Side-chain preferences of a minibinder against a DUF1508 protein

The target was a DUF1508 domain-containing protein from a Deltaproteobacteria bacterium, and the binder was a helical protein of 94 residues.

Target sequence: MKVMKTNMEDRSRYRITDSHRNQTFVGELRKDRDTYAWTWKGHIDFTDGHNFEFASQRSFVTAVEAEDYLRRFACARIDNRLSTMQPNRL

Starting binder: SEEEIVREFKRDAEEQERLYEELMARVRRGEADAEAFYRNLLRVLAIRKRAKAAVRGFRSEEAREELEEIIEALEQLLDEVEDPYDELKRAARR

Folding the sequences together gives this model.
């Protein structure tokens, strides 16, 4: 079995930035070297200046699985905050 | 015996390596199966976990070294197996 290694950090850690409903979120995904499990942490920057920090509460088998859950979590958190912030009504 | 335990882990690891090669051959033929890669990954993780636990109880230095080599091979396989699964899943999301 041969593996051509170019950069172990690129395969075990990466960062994503994206937006949902004009709110930006950033996530850092990391694979633990001992368990090979993925976890993540990050934050959401709301346009009103509020910042919400978060971290995964479980681990994940693959990077794609971890990223999917991160994106779903961040989007749900944004939806929740925006739903509780009603537009001004008279 | 520790020697018998090592032989069993080696057989299990080699089986997963053969499965990986077969799955990659299917990908090259356009017969990709993302769920098979995921199951392959889960089995390799499980074998590695059991091997790491077992090696802590080994008394023979020779048997310990053999099992650690198997663990290293499993770790290399883990680095390889995840990529095809991730690529297939990203492509499926369009």
């Amino acid at each position: 079995m041969k593996v051509m290694k170019t950069n172990m950090e690129d395969r075990s850690r990466y960062r994503i930035t994206d937006s949902h409903r004009n709110q930006t979120f950033v996530g850092e995904l990391r694979k633990d070297r001992d368990t090979y499990a993925w976890t993540w942490k990050g934050h959401i920057d709301f346009t009103d200046g509020h910042n919400f920090e978060f971290a995964s509460q479980r681990s994940f088998v693959t990077a794609v699985e971890a990223e999917d859950y991160l994106r779903r979590f961040a989007c749900a958190r944004i939806d929740n905050r925006l739903s509780t912030m009603q537009p001004n009504r008279l | 015996s520790e020697e018998e335990i090592v032989r069993e882990f080696k057989r299990d690891a080699e089986e997963q390596e053969r499965l990986y090669e077969e799955l990659m051959a299917r990908v090259r033929r356009g017969e990709a199966d993302a769920e098979a890669f995921y199951r392959n990954l889960l089995r390799v993780l499980a074998i590695r976990k059991r091997a790491k636990a077992a090696v802590r109880g080994f008394r023979s230095e020779e048997a310990r070294e053999e099992l650690e080599e198997i663990i290293e091979a499993l770790e290399q396989l883990l680095d390889e197996v995840e990529d095809p699964y991730d690529e297939l899943k990203r492509a499926a999301r369009r």

The target site comprised strand residues Tyr14, Lys31, Tyr36 and Trp38, loop residues Arg11, Asp34, Thr35, Val61 and Thr62, and helical residues Ala63, Val64, Glu65, Glu67 and Asp68. Each round mutated the template, meaning the best binder so far, initially the starting design. All structures and binding outcomes were computed, and nothing was measured.

The first round tested Y38D in binder helix 2, predicted to be a far weaker binder than the template. Tyr38 had rested on target Val61 and Thr62 and hydrogen-bonded to Glu65, whereas the mutant could not be placed reliably. Aspartate probably lacked the reach and brought a negative charge near an acidic partner.

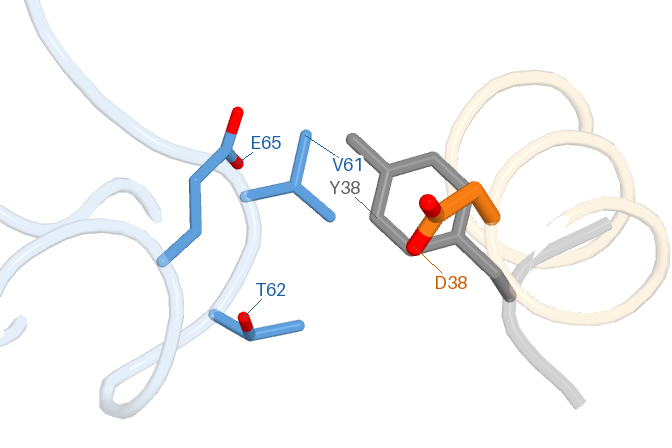
Y38D near target Val61, Thr62 and Glu65, with the old side chain gray, the new one orange and target residues blue. Dashes in these pictures mark polar contacts in a single prediction; some don't hold up in repeat predictions, and the text doesn't count them.

L41F, also in helix 2, looked like a large step backward in the prediction. Leu41 had packed against target Val61, and no convincing complex emerged with phenylalanine. The rigid ring may have been too bulky there.

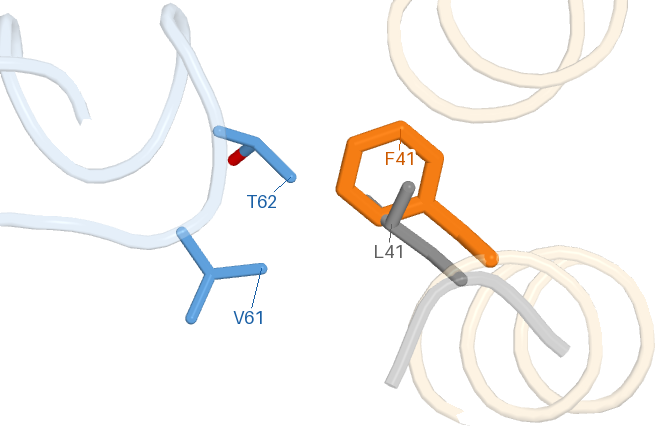
L41F beside target Val61 and Thr62.

Together, D83E and R90K in helix 3 rendered the binder less potent in the model. Binder Asp83 had formed a salt bridge with target Arg11, which glutamate only grazed. Lysine kept the packing of Arg90 on target Val64 but lost its salt bridge to Glu67. Conserving charge thus preserved neither ion pair.

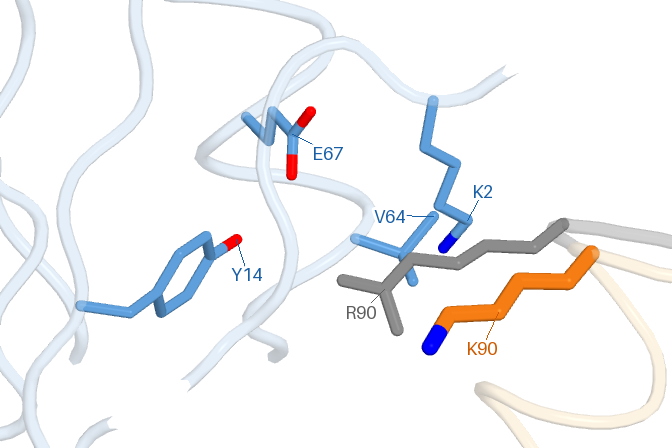
R90K among target Lys2, Tyr14, Val64 and Glu67.

With E75D and E82H in helix 3, predicted affinity fell sharply. Binder Glu75 had lain against target Tyr36, while Glu82 had paired with Lys31, hydrogen-bonded to Trp38 and the Ala63 backbone, and packed on Trp38 and Thr62. The mutant had no dependable pose, and either change could have been responsible.

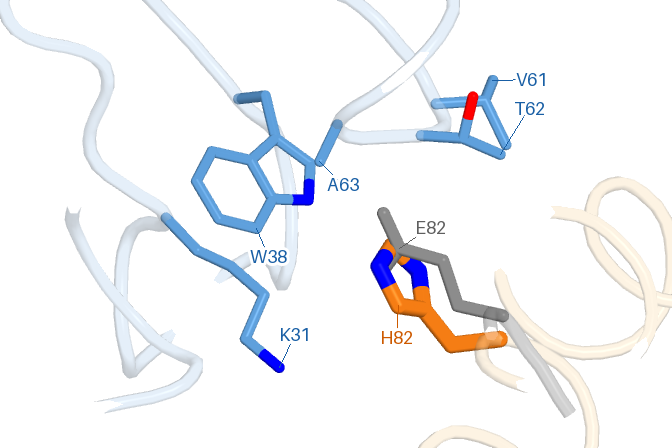
E82H near target Lys31, Trp38, Thr62 and Ala63.

Carrying L42F and R48W in helix 2, the modelled complex appeared much less stable, and its arrangement was uncertain. Binder Leu42 had contacted target Val61, and Arg48 had lain on Tyr36 while hydrogen-bonding to the Asp34 backbone. Two large rings may have crowded the interface or forfeited that bond.

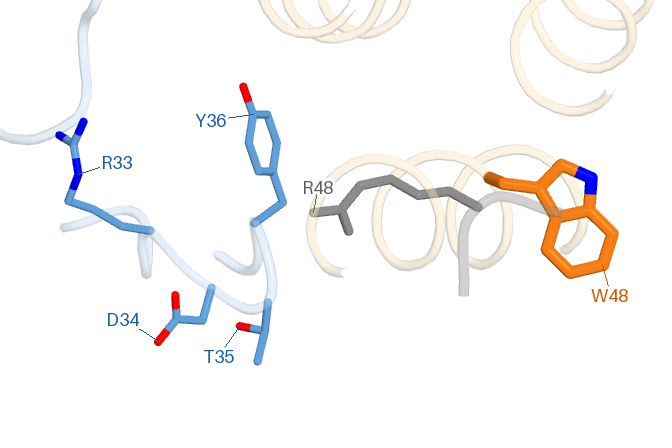
R48W near target Asp34, Thr35 and Tyr36.

Relative to the template, E17R with Y85F greatly weakened the predicted association, leaving no credible pose. Binder Glu17, in helix 1, had made no lasting target contact, and Tyr85, in helix 3, had packed on target Thr62. These contacts did not reveal whether the reversed charge or the missing hydroxyl mattered.

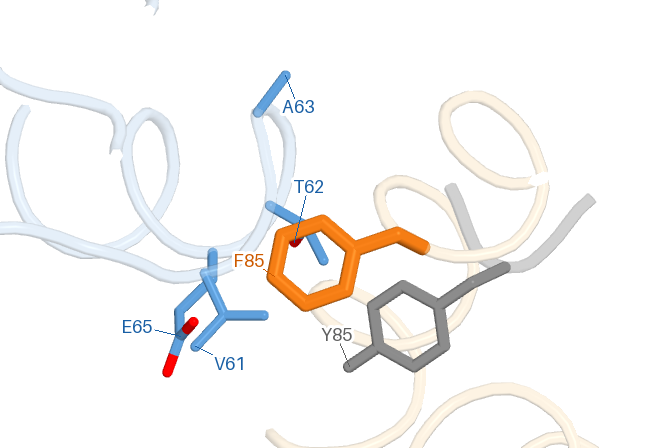
Y85F, overlaid on the earlier pose, near target Val61, Thr62, Ala63 and Glu65.

The variant combining L45M and L77V was computed to be a much weaker binder and found no reliable placement. Binder Leu45, in helix 2, had only brushed target Thr35, Tyr36 and Val61, and Leu77, in helix 3, had no persistent contact. So little contact could not explain the loss.

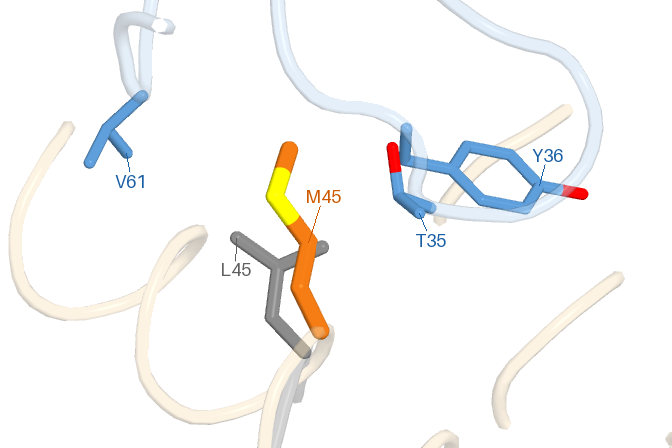
L45M near target Thr35, Tyr36 and Val61.

The E82L and R90I mutant looked like a major setback in the model, again without a trustworthy pose. Neither hydrocarbon side chain could reproduce the binder's former salt bridges to target Lys31 and Glu67, a plausible cost that could not be divided between them.

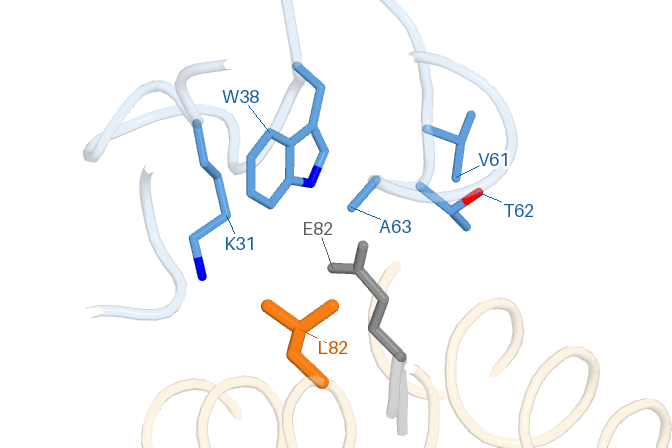
E82L near target Lys31, Trp38, Thr62 and Ala63.

L42E with L77Y rendered the binder far less potent by prediction, and its placement was unresolved. Glutamate replaced a leucine that had touched target Val61, possibly putting charge against a nonpolar surface, although the added bulk at binder position 77 might also have interfered.

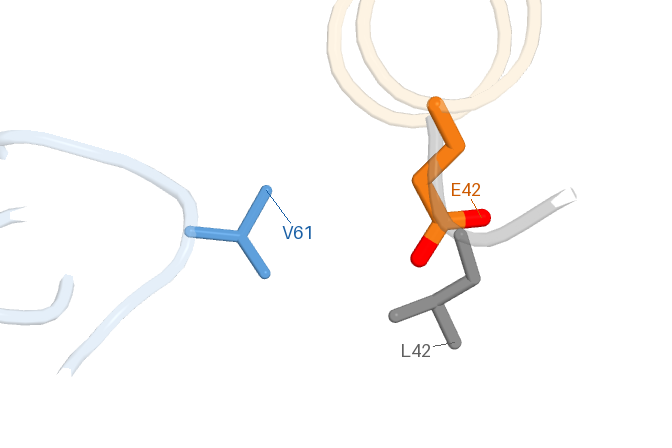
L42E beside target Val61.

With D83W, predicted affinity increased. The binder exchanged its salt bridge to target Arg11 for tryptophan packing on the same residue, plausibly because a broad indole ring suits arginine's flat, charged end. Binder Leu77 and Lys89 also gained contacts with target Val3 and Val64, respectively. This variant became the template.

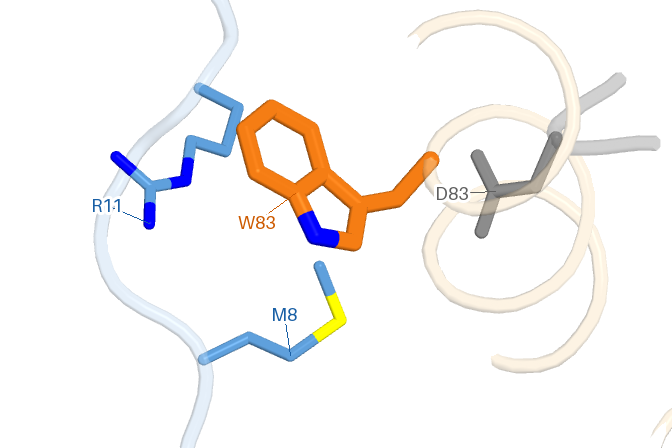
D83W near target Met8 and Arg11.

Carrying D86S in helix 3, the complex appeared far less stable in the model. Binder Asp86 had packed on target Ala63 and Val64 and hydrogen-bonded to the Val64 backbone. Serine scarcely reached either, and binder Arg90 lost its contact with Val64. The carboxylate probably anchored the binder at the start of this target helix.

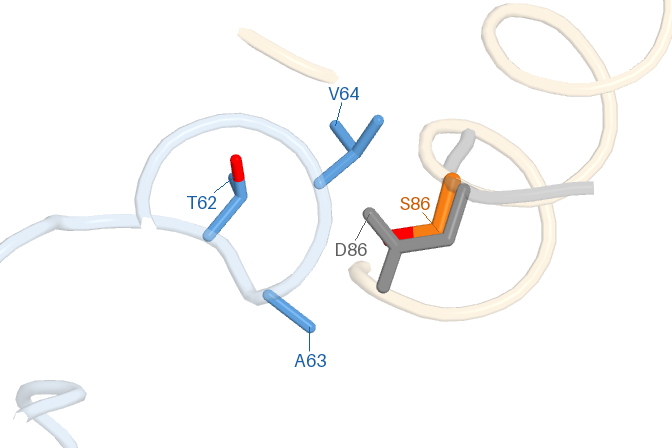
D86S near target Thr62, Ala63 and Val64.

Relative to the template, L42V weakened the predicted association. Valine still touched target Val61, but binder Asp86 traded its Val64 backbone bond for one to Thr62. Binder Lys89 left target Val64 and Arg90 lost a hydrogen bond to Tyr14, while Tyr38 gained packing on Glu65. The cost therefore seemed indirect.

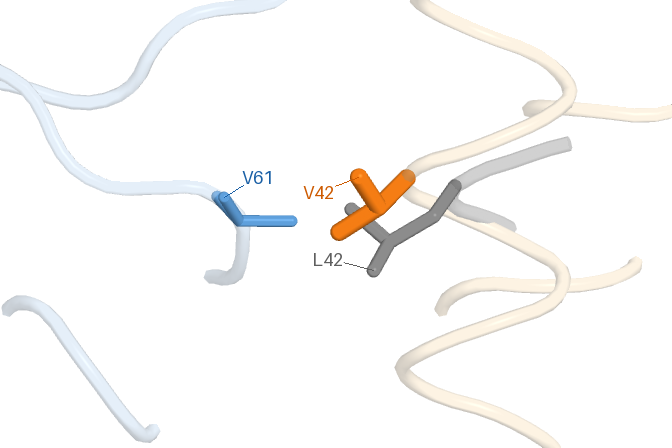
L42V beside target Val61.

Y38R with Q76E was predicted to bind about as well as the template, which was retained. Arginine lost the tyrosine's contact with target Thr62 but kept Val61 and formed a salt bridge with Glu65, suggesting that another long side chain could serve. In binder helix 3, glutamate gave up the contact of Gln76 with target Lys5, so gains and losses may have cancelled.

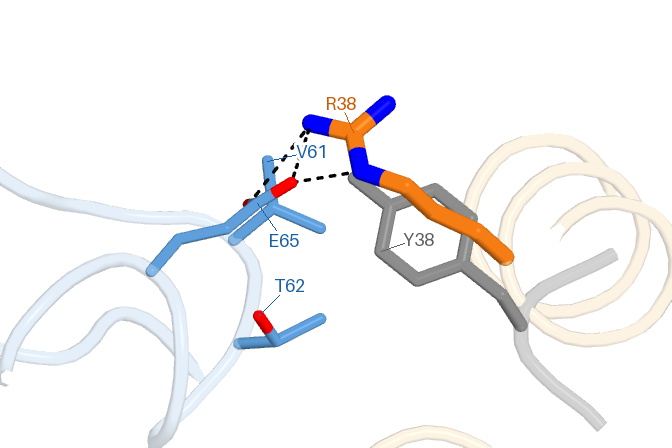
Y38R near target Val61, Thr62 and Glu65.

The L42S and E82Q mutant looked like an improvement in the prediction and became the template, retaining Trp83. Serine hardly met target Val61, and glutamine reduced the network of Glu82 to a hydrogen bond with target Lys31. The pose shifted, and binder Tyr38, Leu45 and Trp83 gained packing on target Glu65, Tyr36 and Trp38, respectively, while binder Glu75 and Leu77 lost their contacts. This resettling may have supplied the benefit, but neither mutation could be credited alone.

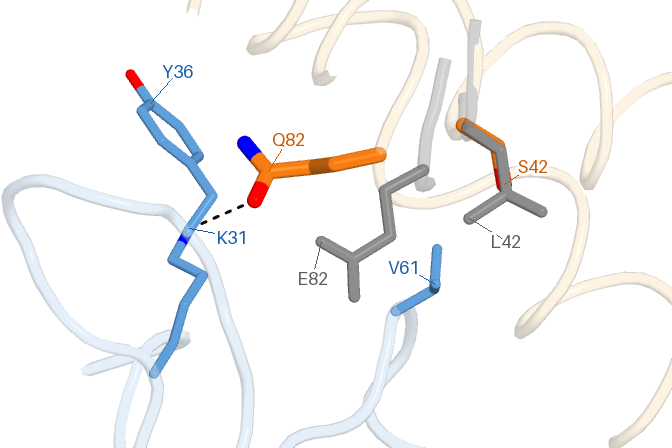
E82Q and L42S near target Lys31, Tyr36 and Val61, with the old binder overlaid on the new pose.

D86L rendered the binder much less potent in the calculation. Binder Asp86 had by then hydrogen-bonded to target Thr62 and the backbones of Ala63 and Val64. Leucine kept only packing on Val64, in a different pose. As with serine, the result suggested a need for the carboxylate's hydrogen bonds.

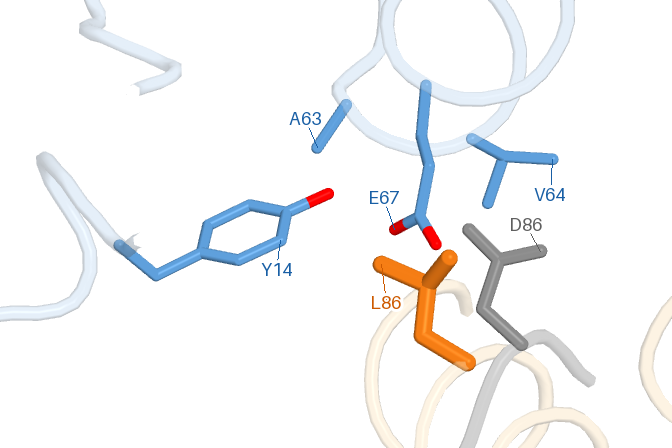
D86L near target Tyr14, Ala63, Val64 and Glu67, with the old binder overlaid on the new pose.

With Y38N, predicted affinity dropped steeply, and no reliable complex was obtained. Binder Tyr38 had covered target Val61, Thr62 and Glu65 and hydrogen-bonded to the last. Since neutral asparagine fared like aspartate, short reach seemed a better explanation than charge alone.

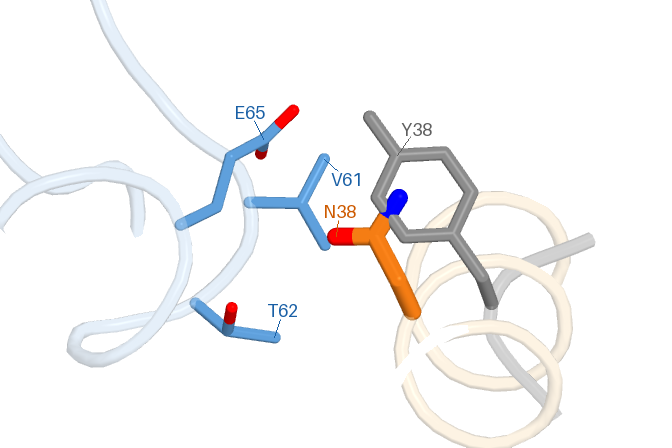
Y38N near target Val61, Thr62 and Glu65.

Carrying S42M and W83E, the modelled complex appeared much less stable. Methionine restored packing on target Val61, but glutamate barely reached Arg11 and lost the tryptophan's contact with target Trp38. Binder Gln82 switched its hydrogen bond from target Lys31 to Trp38, and binder Tyr38 and Leu45 lost their recently gained packing. Both mutations may have helped undo the newer fit.

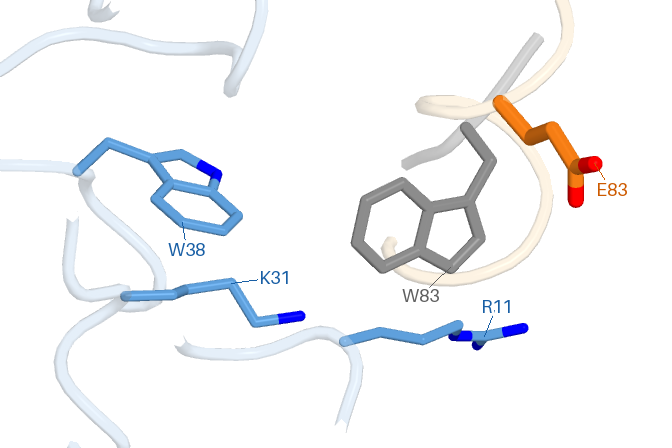
W83E near target Arg11, Lys31 and Trp38.

Relative to the template, W83H greatly weakened the predicted association. Histidine packed on target Arg11 and even hydrogen-bonded to it, but did not span to Trp38. Binder Asp86 also lost its hold on target Thr62 and Ala63, and a regained salt bridge from binder Asp79 to target Lys31 did not compensate. The larger ring's breadth apparently mattered.

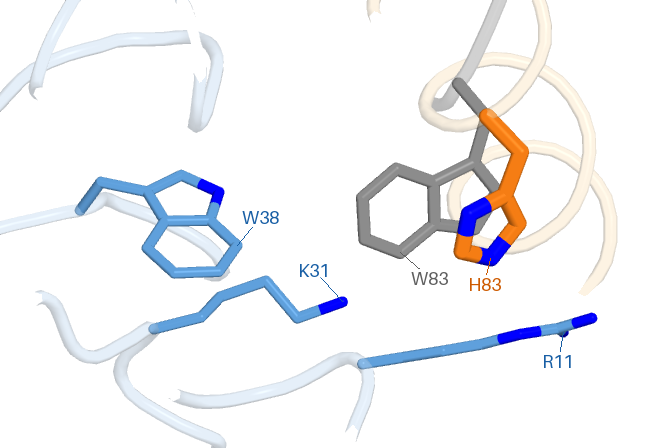
W83H near target Arg11, Lys31 and Trp38.

As a variant of the template, R90F was predicted to be a weaker binder. Arg90 had packed on target Val64, whereas phenylalanine made no sustained contact. A rigid ring was perhaps less able to bend toward that surface.

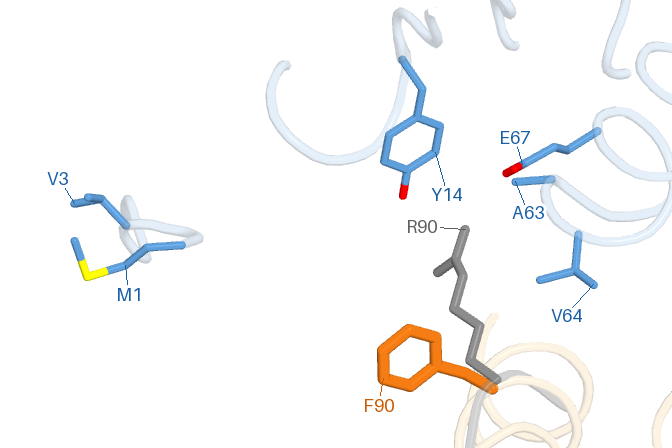
R90F near target Tyr14, Ala63, Val64 and Glu67.

The best design carried L42S, E82Q and D83W. It was predicted to bind far better than the starting design, with a confidently modelled interface.

Final binder: SEEEIVREFKRDAEEQERLYEELMARVRRGEADAEAFYRNLSRVLAIRKRAKAAVRGFRSEEAREELEEIIEALEQLLDEVQWPYDELKRAARR

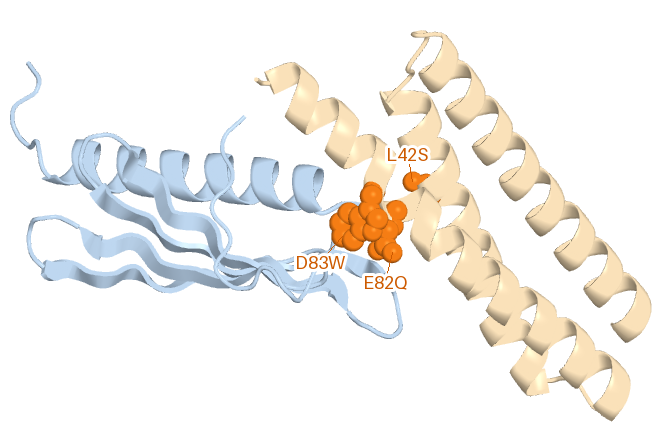
The final complex, with the target pale blue, the binder pale orange and the side chains that differ from the start as orange spheres.

Overall, the predictions favored a broad aromatic at binder position 83, spanning target Arg11 and Trp38, and aspartate at 86, bonded to target Thr62 and the Ala63 and Val64 backbone. Position 38 needed a long side chain reaching target Val61 and Glu65, either tyrosine or possibly arginine. Leucine was preferred to phenylalanine at 41, and arginine at 90, against target Val64. Serine at 42 and glutamine at 82 were favored as a pair. Binder Leu45, Arg48 and Leu78 on target Tyr36, Tyr85 on Thr62, and Arg93 paired with Asp68 completed the interface, though none was tested alone. The predictions argued against short residues at 38, smaller replacements for Trp83, loss of the carboxylate at 86, and phenylalanine at 41 or 90.